The target is the mitochondrial serine/threonine-protein phosphatase PGAM5.

Target sequence: MRDPKSLVKPMKPDNESNQNTYHEQLINKTAKATRHIILIRHGQYNVEAKTDADGTLTNLGRQQAEATGKRLQELGFPYTLLVHSTMTRAQETAKIIEKSLKNIKVKCDPILNEGSPIQPEPPSSNWKPEVNYYRDGPRIEAAFRKYFHRADFSQKNDSYTILVCHANVIRYFVCRALQFPPKSWLRLSLNHASITWVTIYPDGIVKLWVFGESGHMKPQLIS

Starting nanobody binder, numbered sequentially along the chain: DVQLVESGGGLVHPGGSLRLSCAASGRTSSLYLTGWFRQAPGKDREFVAAISRDGNDRYYADSVQGRFTISRDNDKNSVYLQMNSLKPEDTAVYYCAAAEEFDGDSVGAKFAYWGRGTQVTVSS

Structure prediction before any mutation:
């Protein structure tokens, strides 16, 4: 089981000093702030699209994203950053949510793109090639490490980061963050545009407050 | 391999309802999505609705959202399309279709298995 203090920010590519001792140095420093990570699954989209550009949200998907944006506004947290995957459906969801949030900094990150993180248990399909997990698994693990870590010691205030991404990566992130068996990810279910809220405390303890919350949506919007 | 058999088509007046059924048999454990397409005379085949194997993900074309409901019964390996408030524009042959999770394309689903279709006619 991972020592909570070892959940540290990964080394930046341009930080080459003290690389051999980087991890040990960060573990020994006391974080001061709490990091909140709010995961949003994109809205319903044109699932039969043949290209990413054609994978736009449906009208229902846009309504789902609007409801989620409104809910995030009502929660009133001091959101500091919104990051979305580079896939069209996530980008469109993020743009709609951004309209409900004043002056939030927005970035895109292809590391958050959908994929197949690890062969699930129980298996969802006996025919899914192992190459899909080999292709996507390392990237999705890197995405987990990039975003799920305790605050740097220099961070003074609590932060609220919104990640707009996809069902499989959200399922995997939560399993990894809580140290559940990672292959259990398909046992978790979440609707389109749902809200998942994870907190990483200064000592590296992780808590899940809600997974796949859709209670802010009228039943006819849920898909 | 995988076989898909549709039933439940027929003739109905505008504003009426029909329920289509799709029974799946064979190697169905590999299926990611099962759903419905339709083709009116002289038009291209178009997507209608789909549901994931665990029933948690549902997809609808904008033209049917709010009028059609897709559901499944895993004990019977069957997928259903409840069609309400039917319009003359809904007249088409309705095809059950299924996609495997095998496809590594993260953009969209590729529907590889198809039924023979069932006729739905909405007219006075």
């Amino acid at each position: 089981m991972r020592d909570p203090k070892s959940l540290v920010k990964p080394m930046k590519p341009d930080n080459e000093s003290n690389q051999n001792t980087y991890h040990e140095q960060l573990i020994n420093k006391t974080a001061k702030a709490t990091r909140h990570i709010i995961l949003i699954r994109h809205g319903q989209y044109n699932v039969e699209a043949k290209t990413d550009a054609d994978g736009t949200l449906t009208n229902l998907g846009r309504q789902q994203a609007e409801a989620t944006g409104k809910r995030l506004q009502e929660l009133g947290f001091p959101y500091t950053l919104l990051v979305h995957s580079t896939m069209t459906r996530a980008q469109e969801t993020a743009k709609i949510i951004e309209k409900s949030l004043k002056n939030i900094k927005v970035k895109c990150d292809p590391i958050l793109n959908e994929g197949s993180p690890i062969q699930p248990e129980p298996p969802s399909s006996n025919w899914k090639p192992e190459v899909n997990y080999y292709r996507d698994g390392p990237r999705i693990e890197a995405a987990f490490r990039k975003y799920f870590h305790r605050a740097d010691f220099s961070q003074k205030n609590d932060s609220y980061t919104i990640l707009v991404c996809h069902a499989n990566v959200i399922r995997y992130f939560v399993c990894r963050a809580l140290q559940f068996p990672p292959k259990s990810w398909l046992r978790l279910s979440l609707n389109h545009a749902s809200i998942t809220w994870v907190t990483i405390y200064p000592d590296g303890i992780v808590k899940l407050w809600v997974f796949g919350e859709s209670g802010h949506m009228k039943p006819q919007l849920i898909s | 391999d995988v076989q898909l058999v549709e039933s439940g088509g027929g003739l109905v007046h505008p504003g009426g309802s029909l329920r289509l059924s799709c029974a799946a048999s064979g190697r169905t454990s590999s299926l990611y999505l099962t759903g419905w397409f339709r083709q009116a005379p002289g038009k291209d085949r178009e997507f209608v609705a789909a549901i994931s194997r665990d029933g948690n993900d549902r997809y609808y074309a904008d033209s049917v959202q709010g009028r059609f409901t897709i559901s499944r019964d895993n004990d019977k390996n069957s997928v259903y399309l409840q069609m309400n408030s039917l319009k003359p524009e809904d007249t088409a042959v309705y095809y059950c279709a299924a996609a495997e999770e095998f496809d590594g394309d993260s953009v969209g689903a590729k529907f590889a298995y198809w039924g023979r279709g069932t006729q739905v006619t909405v007219s006075s």

Every structure and effect on binding here is a computed prediction, presumably a reasonable guess, but not a measurement.

Binder G55, in CDR2, has no steady contact with the target. Is the G55L variant predicted to improve on the starting design?

Result: Yes, it is a predicted improvement and becomes the current lead. L55 rests against target R171 and L186, and binder Y59 gains contact with target Q44. Leucine probably supplies nonpolar surface that glycine cannot.

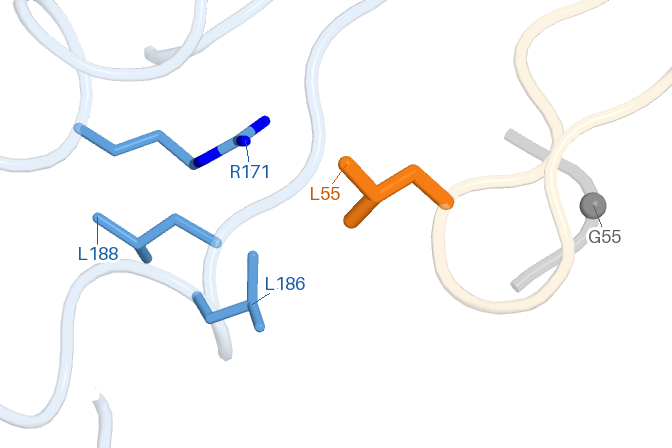
G55L near target R171, L186 and L188, with the old binder overlaid on the new pose, the old residue gray, the new orange and target residues blue. Each close-up shows one of several predicted models, with close polar atoms joined by dashes; the text goes by what most predictions agree on, which may be fewer bonds.

Binder Y59, in CDR2, lies against target Q44, Y45, V47 and H192. Does Y59T compromise predicted binding relative to the current lead?

Result: Yes, severely, so Y59 stays. Threonine still meets target Q44 and V47 but loses Y45 and H192, suggesting that it takes a large ring to span this patch.

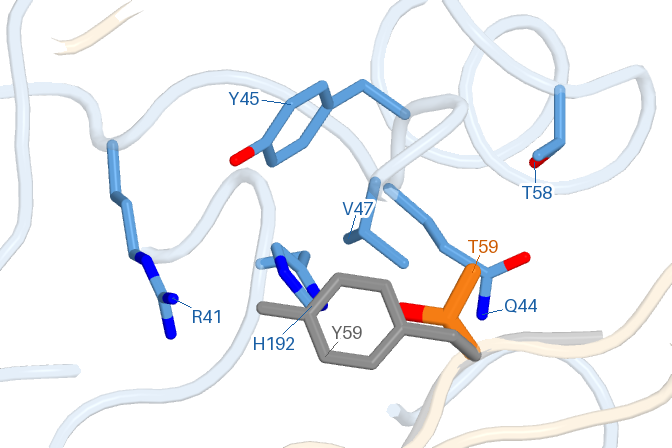
Y59T among target Q44, Y45, V47 and H192.

Binder D57, in CDR2, forms a salt bridge with target R41 and touches H192. Would D57S make the binder better?

Result: Probably, yes, and this variant becomes the current lead. S57 hydrogen-bonds to target R41, while binder R53 gains a hydrogen bond to target S125 and binder L55 reaches target S189. A small neutral side chain may satisfy the arginine without the cost of burying a charge.

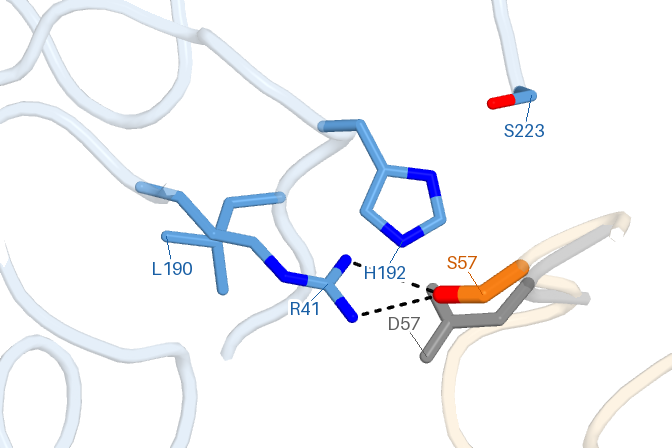
D57S beside target R41 and H192.

Binder V107, in CDR3, touches target T51 and D52, and its backbone hydrogen-bonds to target Y45 and R89. Is the V107I variant a predicted improvement over the current lead?

Result: No, it is on par, and V107 stays. Isoleucine adds contact with target A49 but loses the bond to R89. These changes and the contacts gained elsewhere seem to balance out.

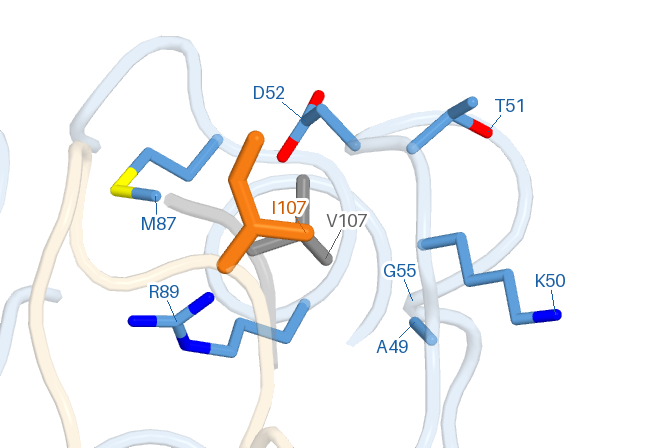
V107I near target A49, T51, D52 and R89.

Binder F111, in CDR3, only grazes target E48. Does F111N compromise predicted binding?

Result: Yes, it does, and F111 is kept. Asparagine finds no steady partner on the target, and binder V107 loses its backbone hydrogen bond to target Y45. The phenylalanine may help hold CDR3 in shape.

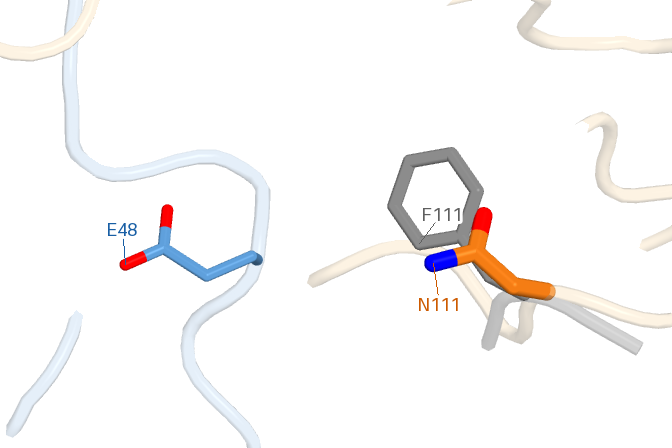
F111N beside target E48.

In CDR2, binder D54 hydrogen-bonds to target S125, and binder Y59 lies against target Y45, V47 and H192. Would D54S with Y59F make the binder better?

Result: Probably not; it looks far worse, and both mutations are dropped. The binder cannot be placed reliably, so contacts offer no explanation. Losing the aspartate's charge, the tyrosine's hydroxyl or both could be responsible.

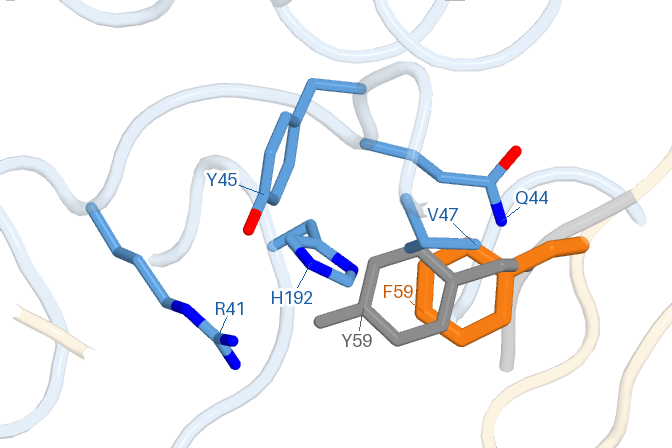
Y59F with target Y45, V47 and H192.

Binder D103, in CDR3, has no lasting contact with the target. Is the D103L variant expected to bind better than the current lead?

Result: No, it comes out level, and D103 stays. Leucine merely brushes target K128 and N132, probably burying too little surface to matter.

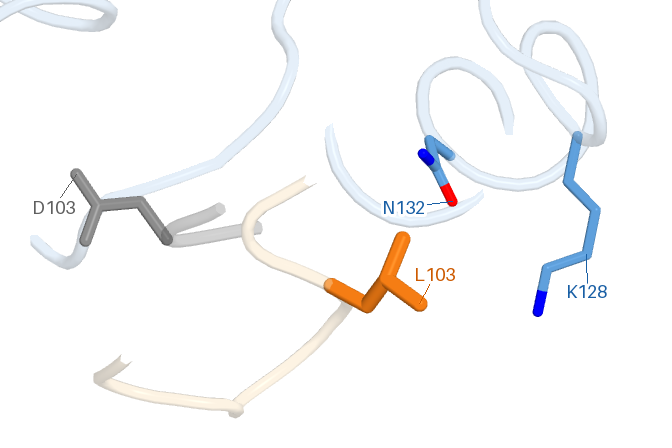
D103L near target K128 and N132, with the old binder overlaid on the new pose.

Neither F102 nor D103 in the binder's CDR3 steadily touches the target. Does F102Q with D103E compromise predicted binding?

Result: Yes, it does, and neither is kept. The new residues also fail to engage the target. Some contacts appear elsewhere, but binder L33, F47 and R53 lose target V47, E48 and S125, respectively. The harm may be indirect, through loop shape, and cannot be assigned to either mutation alone.

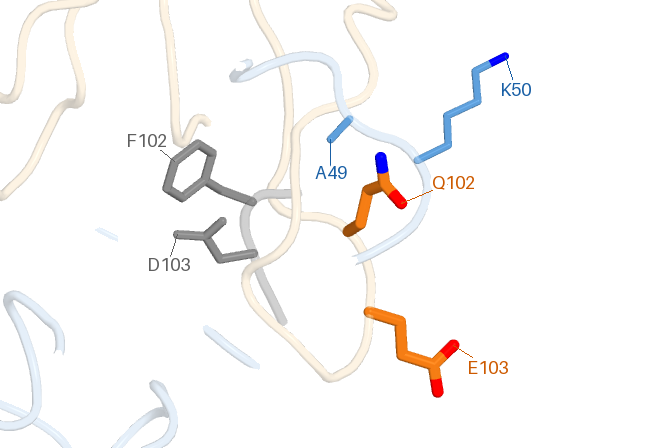
F102Q and D103E with target A49 and K50, the old binder overlaid on the new pose.

Binder G104, in CDR3, hydrogen-bonds through its backbone to target R135. Would G104L make the binder better?

Result: Probably not; it looks unchanged, and G104 stays. Leucine leans on target N132 and R135, but the backbone bond disappears. With contacts also gained and lost in CDR2, this appears to be an even trade.

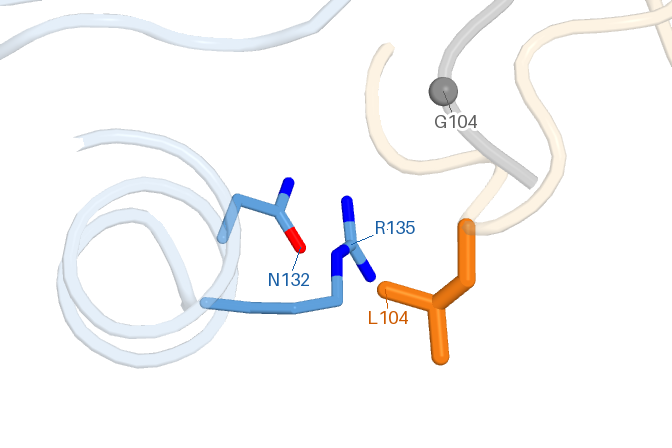
G104L near target N132 and R135, with the old binder overlaid on the new pose.

Binder L31, in CDR1, skims target S125 and N126, while binder E101, in CDR3, has no steady target contact. Is the variant with L31N and E101G a predicted improvement?

Result: Yes, and it becomes the current lead. N31 makes no steady contact and G101 only brushes target W127, but the pose shifts. Binder D105 gains a salt bridge to target R41 and a hydrogen bond to H42, and binder Y32 bonds to the backbone of target S125. Binder R53 and V107 give up some contacts. Glycine may let CDR3 settle differently, though neither mutation is tested alone on that earlier lead.

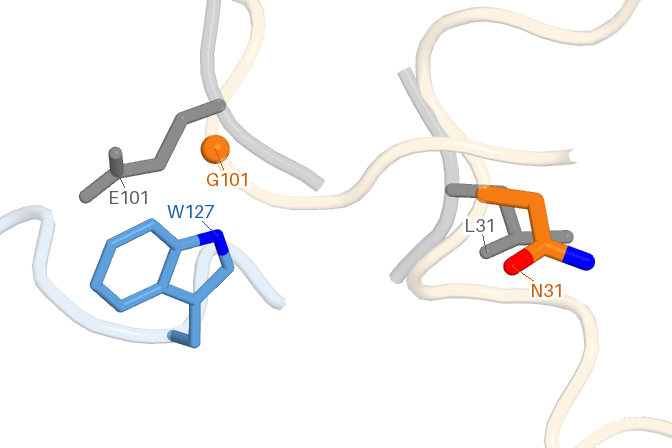
L31N and E101G with target W127.

Binder G108, in CDR3, shares a backbone-to-backbone hydrogen bond with target A49. Does G108D compromise predicted binding?

Result: Yes, it does, so G108 stays. Aspartate makes no steady contact, binder D105 loses its backbone bond to target E114 and its contact with A167, and binder Y32 lets go of the target S125 backbone. Glycine probably permits a close approach or turn that aspartate disrupts.

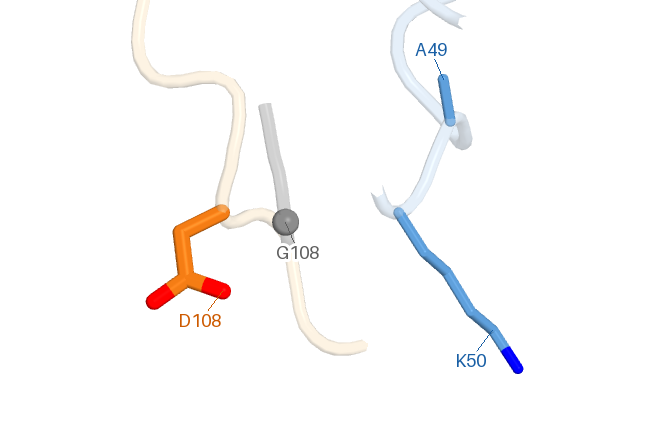
G108D beside target A49 and K50.

In CDR2, binder L55 rests on target R171 and S189, and binder S57 hydrogen-bonds to target R41. Would L55G with S57D make the binder better?

Result: Probably not; it looks far worse, and the current lead stands. D57 restores the salt bridge to target R41, but G55 has no steady contact. The pose shifts and, although new contacts form, binder D54 loses its salt bridge to target R171. Both mutations undo earlier gains, which plausibly explains the large drop.

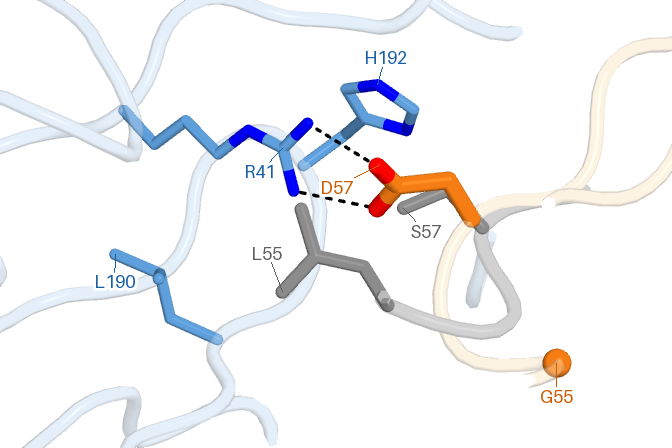
L55G and S57D near target R41, L190 and H192, with the old binder overlaid on the new pose.

Binder L33, in CDR1, contacts target V47, while binder G104 now lightly touches target R41, Y45, E114 and N168. Is the variant with L33F and G104D an improvement?

Result: No, it is a predicted step backward and is set aside. F33 still meets target V47, but D104 presses against the like-charged target E114, and binder D105 loses its bonds to target R41 and H42. Repulsion is a likely cause, though L33F may contribute.

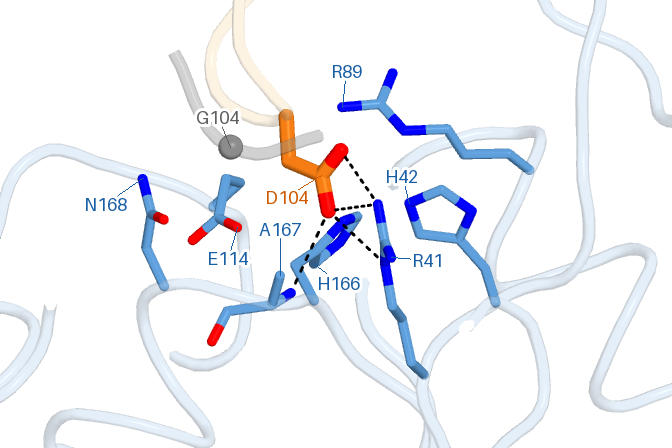
G104D among target R41, H42, E114 and N168.

In the current lead, binder V107 sits against target Y45, A49 and T51. Does V107I compromise predicted binding in this pose?

Result: No, it matches the current lead, which is retained. I107 keeps only target A49, while binder D105 picks up target Y45, perhaps offsetting the contacts lost here and elsewhere.

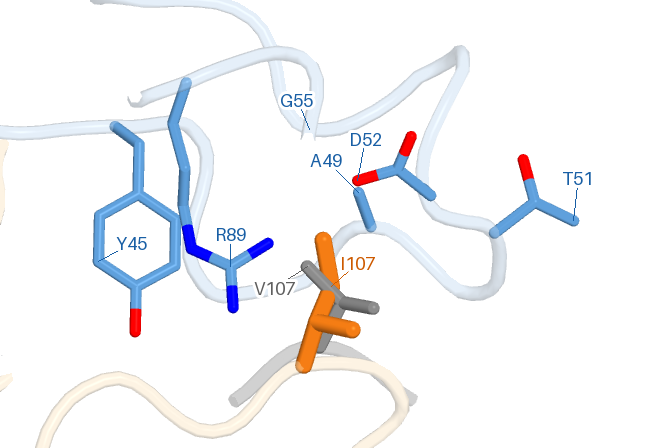
V107I near target Y45, A49 and T51.

Binder D103 now hydrogen-bonds to target N168. Would D103S make the binder better?

Result: Probably not; it looks about the same, and D103 stays. Serine also bonds to target N168, suggesting that this contact needs a polar group but no charge.

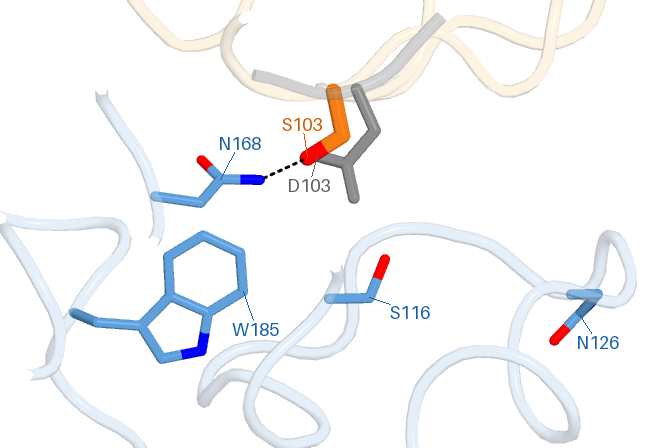
D103S near target S116, N168 and W185.

Binder N31 has no steady target contact, and binder S57 hydrogen-bonds to target R41. Is the variant with N31L and S57D an improvement over the current lead?

Result: No, it is predicted to be worse and is not kept. L31 likewise makes no steady contact, while D57 forms a salt bridge with target R41 and touches H192. The pose shifts, adding CDR3 contacts but costing binder Y32, D54 and L55 links to target S125, R171 and S189, respectively. This fits a preference for serine at 57, although N31L may share the blame.

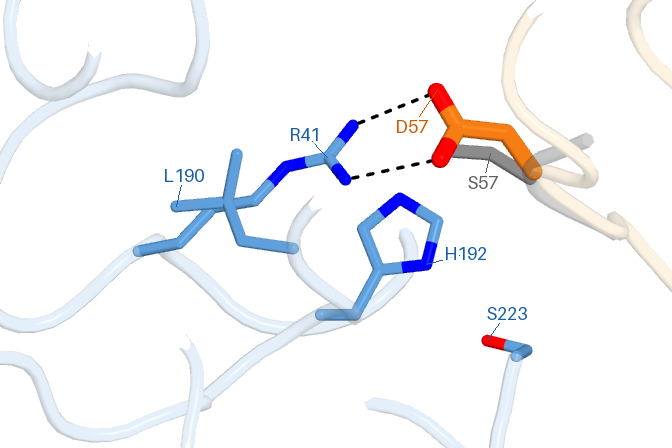
S57D beside target R41 and H192.

The best design overall carries L31N, G55L, D57S and E101G. It is predicted to bind far better than the starting design, with a confidently modelled interface.

Final sequence: DVQLVESGGGLVHPGGSLRLSCAASGRTSSNYLTGWFRQAPGKDREFVAAISRDLNSRYYADSVQGRFTISRDNDKNSVYLQMNSLKPEDTAVYYCAAAEGFDGDSVGAKFAYWGRGTQVTVSS

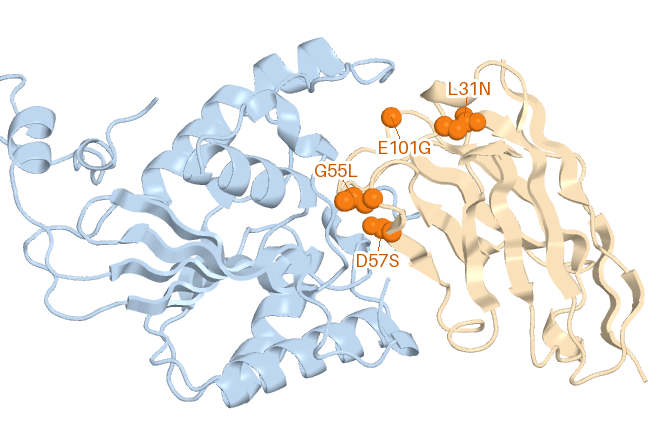
The final complex, with the target pale blue, the binder pale orange and the side chains that differ from the start as orange spheres.

Against PGAM5, the predictions favor a CDR2 with leucine at 55 against target R171 and S189, a small neutral hydrogen-bonding residue at 57 for target R41, and tyrosine at 59 across target Y45, V47 and H192. Binder D54 adds a salt bridge to target R171. Outside this loop, binder Y32 holds target S125, binder L33 and F47 cover target V47, and binder D62 bonds to target N59.

In CDR3, they favor the pose reached with N31 and G101 together, where binder D105 engages target R41 and H42. Glycine suits binder position 108, while 103 accepts aspartate or serine and 107 valine or isoleucine.

The predictions argue against shrinking binder Y59, restoring aspartate at 57 despite its salt bridge and, less certainly, adding another acid beside target E114. They also caution against replacing an aromatic residue such as binder F111 just because it hardly meets the target.